Mutations in an antibody Fv against a Streptomyces ArsR/SmtB regulator

The Fv covers a mostly helical surface of its target, a Streptomyces transcription factor of the ArsR/SmtB metalloregulator family, where aromatic and leucine side chains lie among glutamates and arginines.

The target sequence is: MDAQQTRAAVAVLKALADPTRFTVLWELGRGERPVGELAELAGVQVAAVSQHLARLRSAGLVVSRREGTRIYYRAAGDHVRALLEDAFLVAGAVADSPGARRRPGPDA

The starting Fv is: VH: QVQLVQSGAEVKKPGASVKVSCKASGYTFTDHYMHWVRQAPGQGLEWVGWIKPSVGGTFYAQKFRGRVTMTRDTSISTAYMELSRLRSDDTAVYYCARGQSDSLSTPTVLDPWGRGTLVTVSS VL: QAVLTQPPSVSGAPGQRVTISCTGSSSKTIKFYPVHWYQQLPGTAPKLLIYENNKRPSGVPDRFSGSKSGTSASLAITGLQAEDEADYYCQSVPGMGVELVFGGGTQLTVL

Predicted starting complex, target first:
Amino acid sequence: MDAQQTRAAVAVLKALADPTRFTVLWELGRGERPVGELAELAGVQVAAVSQHLARLRSAGLVVSRREGTRIYYRAAGDHVRALLEDAFLVAGAVADSPGARRRPGPDA
Amino acid sequence: QVQLVQSGAEVKKPGASVKVSCKASGYTFTDHYMHWVRQAPGQGLEWVGWIKPSVGGTFYAQKFRGRVTMTRDTSISTAYMELSRLRSDDTAVYYCARGQSDSLSTPTVLDPWGRGTLVTVSS
Amino acid sequence: QAVLTQPPSVSGAPGQRVTISCTGSSSKTIKFYPVHWYQQLPGTAPKLLIYENNKRPSGVPDRFSGSKSGTSASLAITGLQAEDEADYYCQSVPGMGVELVFGGGTQLTVL
Repeated sequence: MDAQQTRAAVAVLKALADPTRFTVLWELGRGERPVGELAELAGVQVAAVSQHLARLRSAGLVVSRREGTRIYYRAAGDHVRALLEDAFLVAGAVADSPGARRRPGPDA
Repeated sequence: QVQLVQSGAEVKKPGASVKVSCKASGYTFTDHYMHWVRQAPGQGLEWVGWIKPSVGGTFYAQKFRGRVTMTRDTSISTAYMELSRLRSDDTAVYYCARGQSDSLSTPTVLDPWGRGTLVTVSS
Repeated sequence: QAVLTQPPSVSGAPGQRVTISCTGSSSKTIKFYPVHWYQQLPGTAPKLLIYENNKRPSGVPDRFSGSKSGTSASLAITGLQAEDEADYYCQSVPGMGVELVFGGGTQLTVL
């Protein structure tokens, strides 16, 4: 893997390093949605979702289509959905690792 | 034909553990999440959790976290659910059910269901 | 925690129409996510009856139908028959989580 391939992979991960962008992309893996619906689902303003979608599109993670006066977004492919799922599963495994857990106590 | 064949009924004392099996046939076992759902006598359906058989990743309902462990053996297409520190209110029929999608991000429908395994916890 | 609320029981005479409602405690639970319905005949495992709000699997009669409006979903059974006497459960997801949630179930009695 050359240096440009490394930078491209890191750019994808950086695009996901935001709770709102992660959430927006997660919901786009559940189906195609217009911006207004994504704003409601994520609990943020339309302008904020539009900025997040622009960052995701720049990283190649979403695509759009126009239908009349509305623009619909979807995840760019099955690999994008798989990446989010693996991030979720990895986070769960790390939280359950013996070295990652606190010693027995009130927050166990 | 897709089938889920579950292990037989169990009678346990409080404090014990039980391990229920669910053998899948008629589809590629690693292409679908396996869910576990329980039903106490005369009560409704209660989701326990899922396992992704391809990698063994799990997610448990909060009520069961710390007492339930889901595993699988892909060589025999079998999922397992173990519930520890049993109490009388764990008496229920425990079902396995196949998720129709290999993705967490796609809303899951459960089809088919196993016939259920009755676990009775009594002193 | 998201909750799906169903009436505990409904009844009808043979040939009549009955409906079973399923209402989410969150405005998002049913509005933005599919609802599925399961039939549980006495002494048996649940069986998929309706998926993705209104679709019938092969083998389910067309007298069973599903619909959704806003934050409420409905199962309708027309031409009610004695064999329809069962418990009925709706199922969805509790918002953006990876969990499943079932309604409390509705016991259908055929008079």

All structures and changes in binding described here are predictions, not measurements. Numbering runs sequentially along each chain rather than by an antibody scheme. Fv residues are marked VH or VL, and each mutant is built on the current lead, initially the starting Fv, and compared with it.

1. VH S105→F and VH P107→M come together in CDR-H3, where the serine rests against target G29 and the proline against target R30. Predicted affinity rises, and the pair is carried forward. The phenyl ring spreads across target W26, G29, R30, R81 and L84, while the methionine finds no lasting partner. The ring may fill space that serine leaves empty, but this mutant cannot separate the effects of the two mutations.

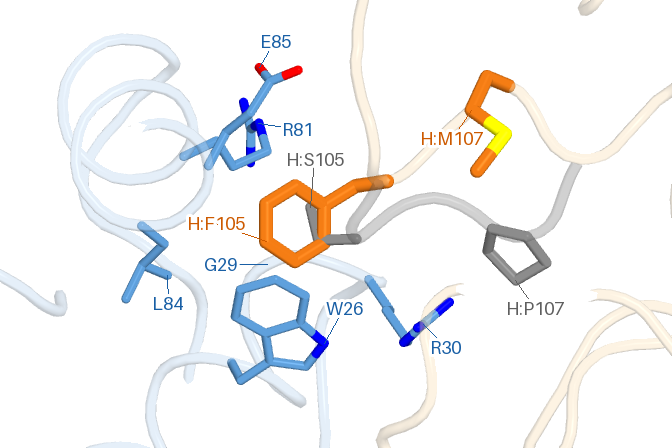
VH S105→F and VH P107→M, with old side chains in gray, new ones in orange, and target W26, G29, R30, R81, L84 and E85 in blue. Dashes in these pictures mark polar contacts in a single prediction; a bond that most other predictions lack is treated as absent in the text.

2. VH L104→K replaces a CDR-H3 leucine that lies against target W26, E85 and F88. The calculation strongly disfavors it, and the current lead stands. The Fv shifts on the target, with the lysine only grazing target R30 and G31. VH W50 loses target F88, and VH F105 loses target W26 and L84. The cost of burying a charge between aromatic rings probably outweighs any attraction to the nearby glutamate.

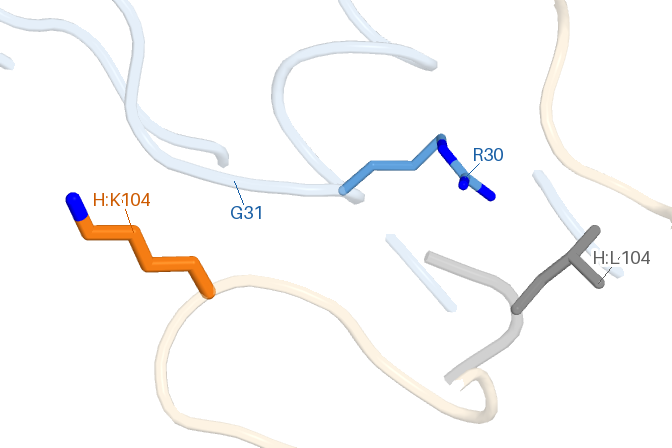
VH L104→K near target R30 and G31, with the previous Fv superimposed on the new pose.

3. VH T108→D alters a CDR-H3 threonine that has no consistent contact with the target. This mutant is favored by the calculation and becomes the current lead. The aspartate forms a salt bridge with target R30, and VH F105 gains a backbone hydrogen bond to the same arginine, although VL M96 leaves target F22. Charge pairing is the likely benefit, perhaps also steadying the loop.

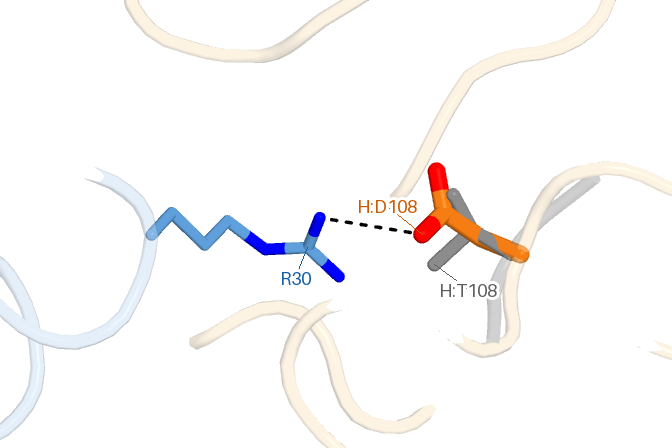
VH T108→D beside target R30.

4. VL V98→I enlarges a CDR-L3 valine that touches target W26 and F88. Predicted affinity is essentially unchanged, so valine stays. Isoleucine meets the same rings, and its extra carbon seems to be accommodated without adding anything useful.

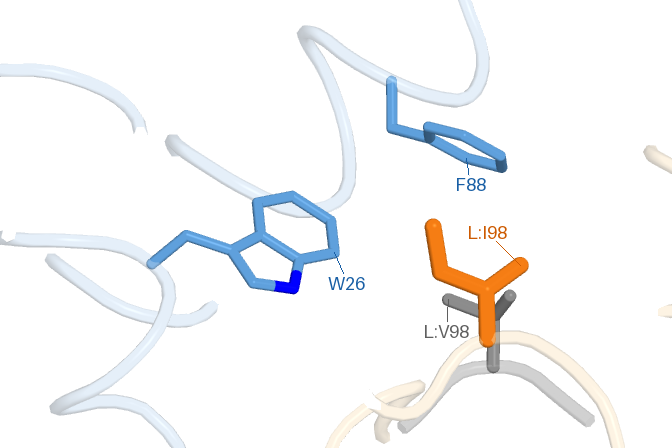
VL V98→I with target W26 and F88.

5. VH F105→Q puts an amide in place of the ring that spans target W26, G29, R30, R81 and L84. Predicted affinity falls, and phenylalanine is retained. Glutamine stays close to target W26, G29 and R30 and adds a hydrogen bond to the W26 backbone, but it no longer reaches R81 or L84. Target E85 also loses its hydrogen bond with VH Y33 and its salt bridge with VH K52. The new polar contacts, including one from VH S103 to target E85, apparently cannot replace a broad nonpolar face.

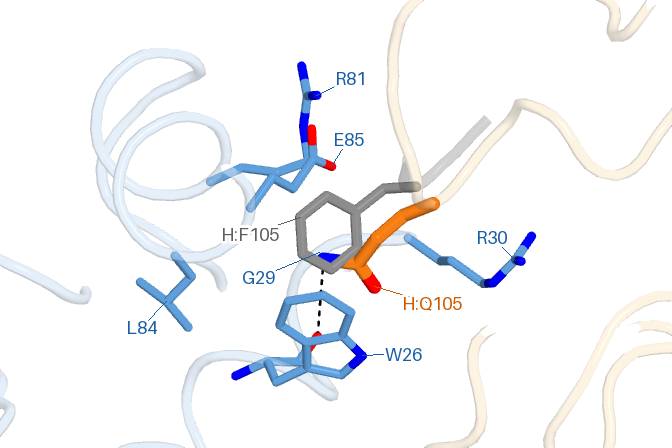
VH F105→Q among target W26, G29, R30, R81, L84 and E85.

6. VH D108→P exchanges the aspartate paired with target R30 for proline. The mutation is disfavored by the calculation and is dropped. Proline makes no stable target contact, and the backbone hydrogen bonds from VH L104 to target E85 and from VH F105 to target R30 disappear. Losing the salt bridge probably matters, and proline's constrained backbone may also disturb CDR-H3.

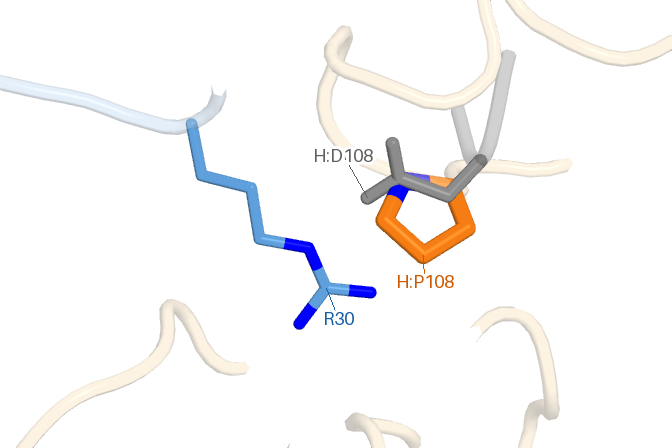
VH D108→P with target R30.

7. VH D108→W is combined with VL F32→N. The aspartate pairs with target R30, while the CDR-L1 phenylalanine covers target E37, E40 and L41 and has a backbone hydrogen bond to R33. Together they lower predicted affinity, and neither is kept. Tryptophan finds no steady partner, and VH F105 again loses its hydrogen bond to target R30. Asparagine gives up target E40 but holds the other contacts and hydrogen-bonds to E37. The missing salt bridge would fit the proline result, though either mutation could contribute.

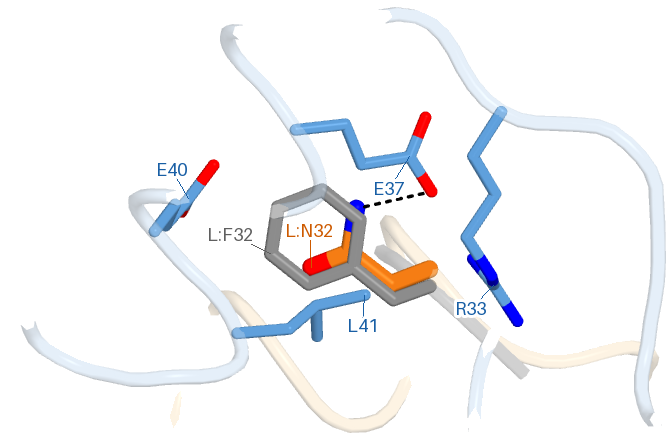
VL F32→N with target R33, E37, E40 and L41.

8. VH L104→I moves the branch point of the side chain lying against target W26, E85 and F88. Predicted affinity rises, making this mutant the current lead. Isoleucine keeps the same neighbors and the backbone hydrogen bond to target E85, while VL M96 picks up target T23. A beta-branched residue may fit more snugly or restrain the loop, but the contacts alone do not explain the gain.

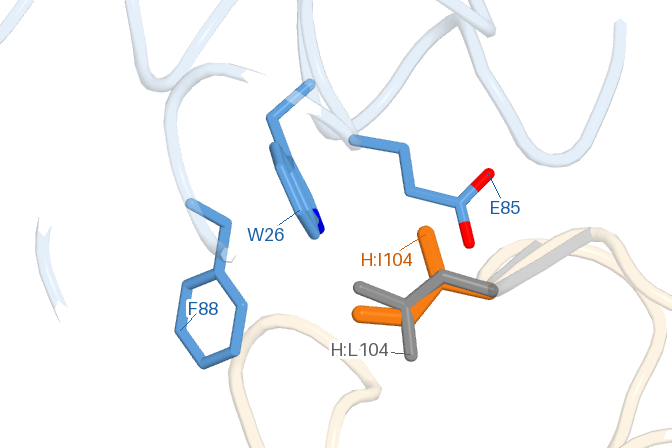
VH L104→I against target W26, E85 and F88.

9. VL K31→G removes a CDR-L1 side chain that forms a salt bridge with target E40. The calculation is largely indifferent, and the current lead keeps its lysine. Glycine has no persistent target contact, but VL S27 now hydrogen-bonds to target E40 and VL P34 meets target R30. These may compensate, or the salt bridge may be worth little in competition with water.

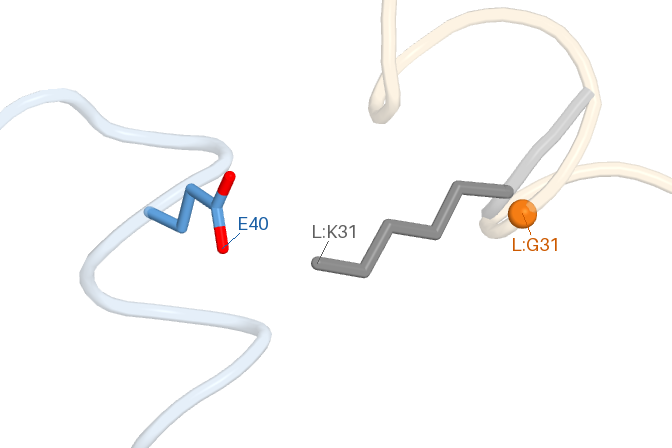
VL K31→G near target E40.

10. VL G97→Q adds a side chain where CDR-L3 makes a backbone hydrogen bond to target R30. Predicted affinity holds about level, and glycine remains. The glutamine does not engage the target and that bond is lost, as is the contact of VL Y33 with target R30, while VL K28 gains target E40. Why the losses cost so little is not clear from the contacts.

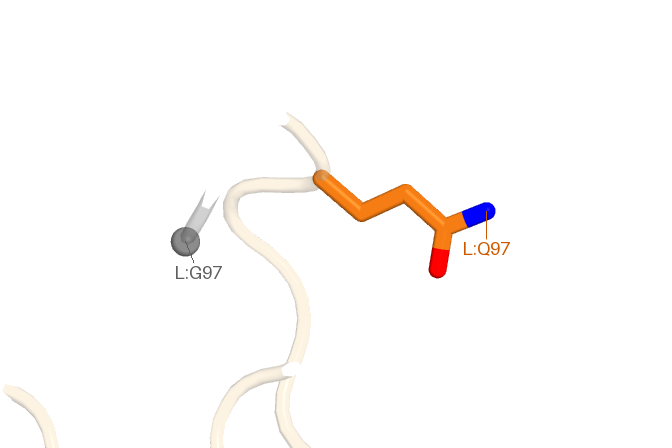
VL G97→Q, with the previous Fv superimposed on the new pose and no target residue near enough to draw.

11. VH F105→Y adds a hydroxyl to the ring seated among target W26, G29, R30, R81 and L84. The calculation disfavors the mutant, leaving the current lead in place. Tyrosine hydrogen-bonds to the backbone of target W26 and preserves most contacts, but loses L84. Glutamine shows that same gain and loss, which suggests that nonpolar contact reaching target L84 is worth more here than a hydrogen bond.

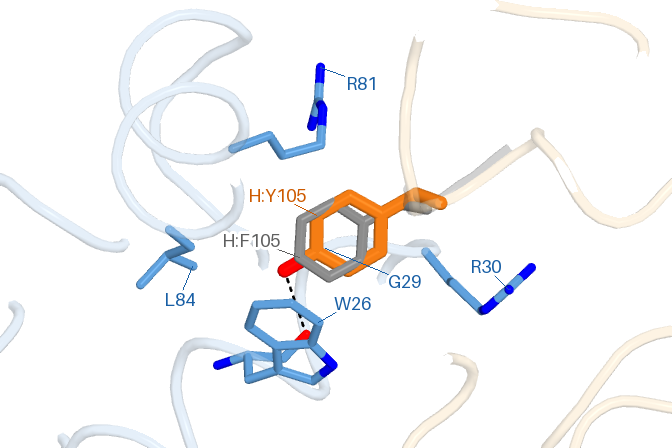
VH F105→Y among target W26, G29, R30, R81 and L84.

12. VH W50→L substitutes the CDR-H2 tryptophan that leans on target F88 and L89. Predicted affinity falls, so the mutation is not carried forward. Leucine maintains neither contact, and VH I104 also parts from target F88. The smaller side chain is probably too short to support this hydrophobic cluster.

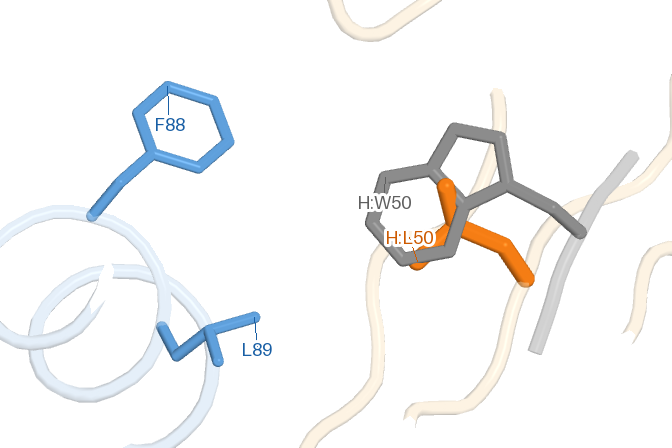
VH W50→L with target F88 and L89.

13. VH I104→F is paired with VL K28→R. The isoleucine contacts target W26, E85 and F88, and the CDR-L1 lysine lies along target L41 and hydrogen-bonds to its backbone. The pair is disfavored by the calculation and set aside. Arginine reproduces the lysine's contacts, whereas phenylalanine keeps its neighbors but loses the backbone hydrogen bond to target E85. VL Y33 also comes away from target R30 and L41. Crowding by the larger ring is plausible, although neither mutation is tested alone.

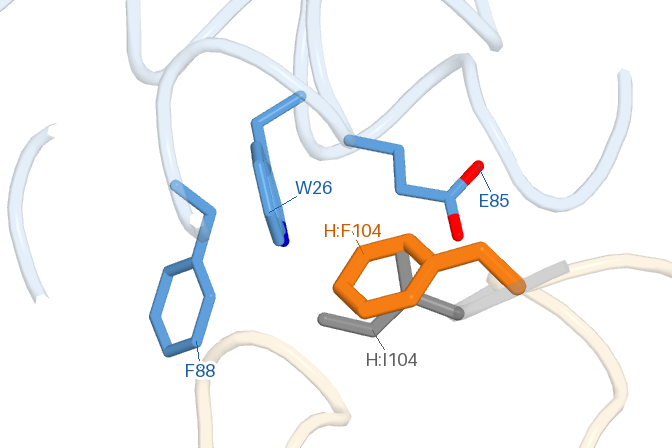
VH I104→F with target W26, E85 and F88.

14. VH W50→F puts a smaller aromatic ring in place of the indole that contacts target F88 and L89. There is no clear change in predicted affinity, and tryptophan stays. Phenylalanine only brushes target F88, so direct contact hardly explains the tolerance. Unlike leucine, however, it leaves VH I104 against target F88, and a flat ring may be enough to preserve the local shape.

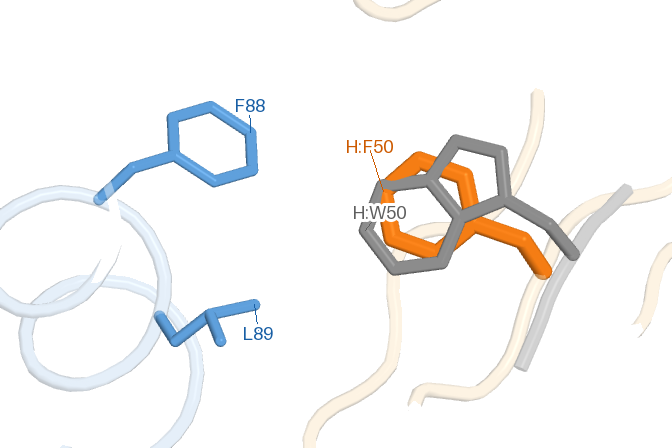
VH W50→F beside target F88 and L89.

The best design overall is mutant 8, which carries VH L104→I, S105→F, P107→M and T108→D with VL unchanged. Its predicted affinity is far above that of the starting Fv, and its interface is modelled with confidence.

Its sequence is: VH: QVQLVQSGAEVKKPGASVKVSCKASGYTFTDHYMHWVRQAPGQGLEWVGWIKPSVGGTFYAQKFRGRVTMTRDTSISTAYMELSRLRSDDTAVYYCARGQSDSIFTMDVLDPWGRGTLVTVSS VL: QAVLTQPPSVSGAPGQRVTISCTGSSSKTIKFYPVHWYQQLPGTAPKLLIYENNKRPSGVPDRFSGSKSGTSASLAITGLQAEDEADYYCQSVPGMGVELVFGGGTQLTVL

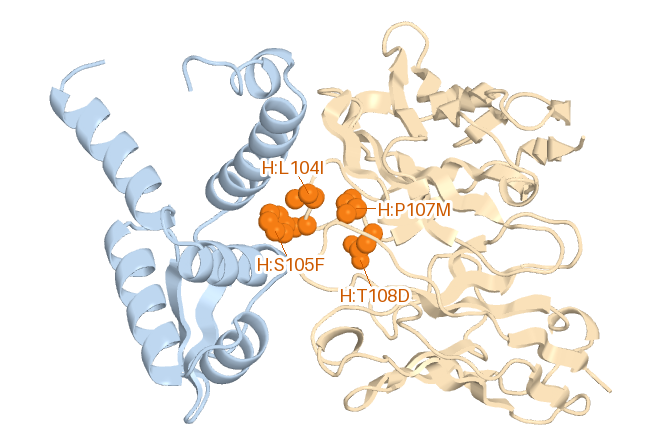
The whole final complex, with the target in pale blue, the Fv in pale orange, and side chains that differ from the start as orange spheres.

Against this target, the predictions favor a CDR-H3 that combines nonpolar fit with a well-placed charge. VH 104 is best as a branched aliphatic residue, isoleucine ahead of leucine, against target W26, E85 and F88. VH 105 prefers phenylalanine, reaching from target W26 to L84, and VH 108 prefers aspartate, paired with target R30. In CDR-H2, VH 50 calls for an aromatic ring near target F88. The separate value of VH M107 is unknown.

Around this core, VH Y33 and VH K52 hold target E85, and VL F32 and VL Y33 cover target L41, though none is mutated on its own. VL 31, 97 and 98 tolerate the substitutions tried without predicted benefit. The calculations argue most strongly against lysine at VH 104, and also against polar groups at VH 105, giving up the carboxylate at VH 108, and trading the ring at VH 50 for leucine.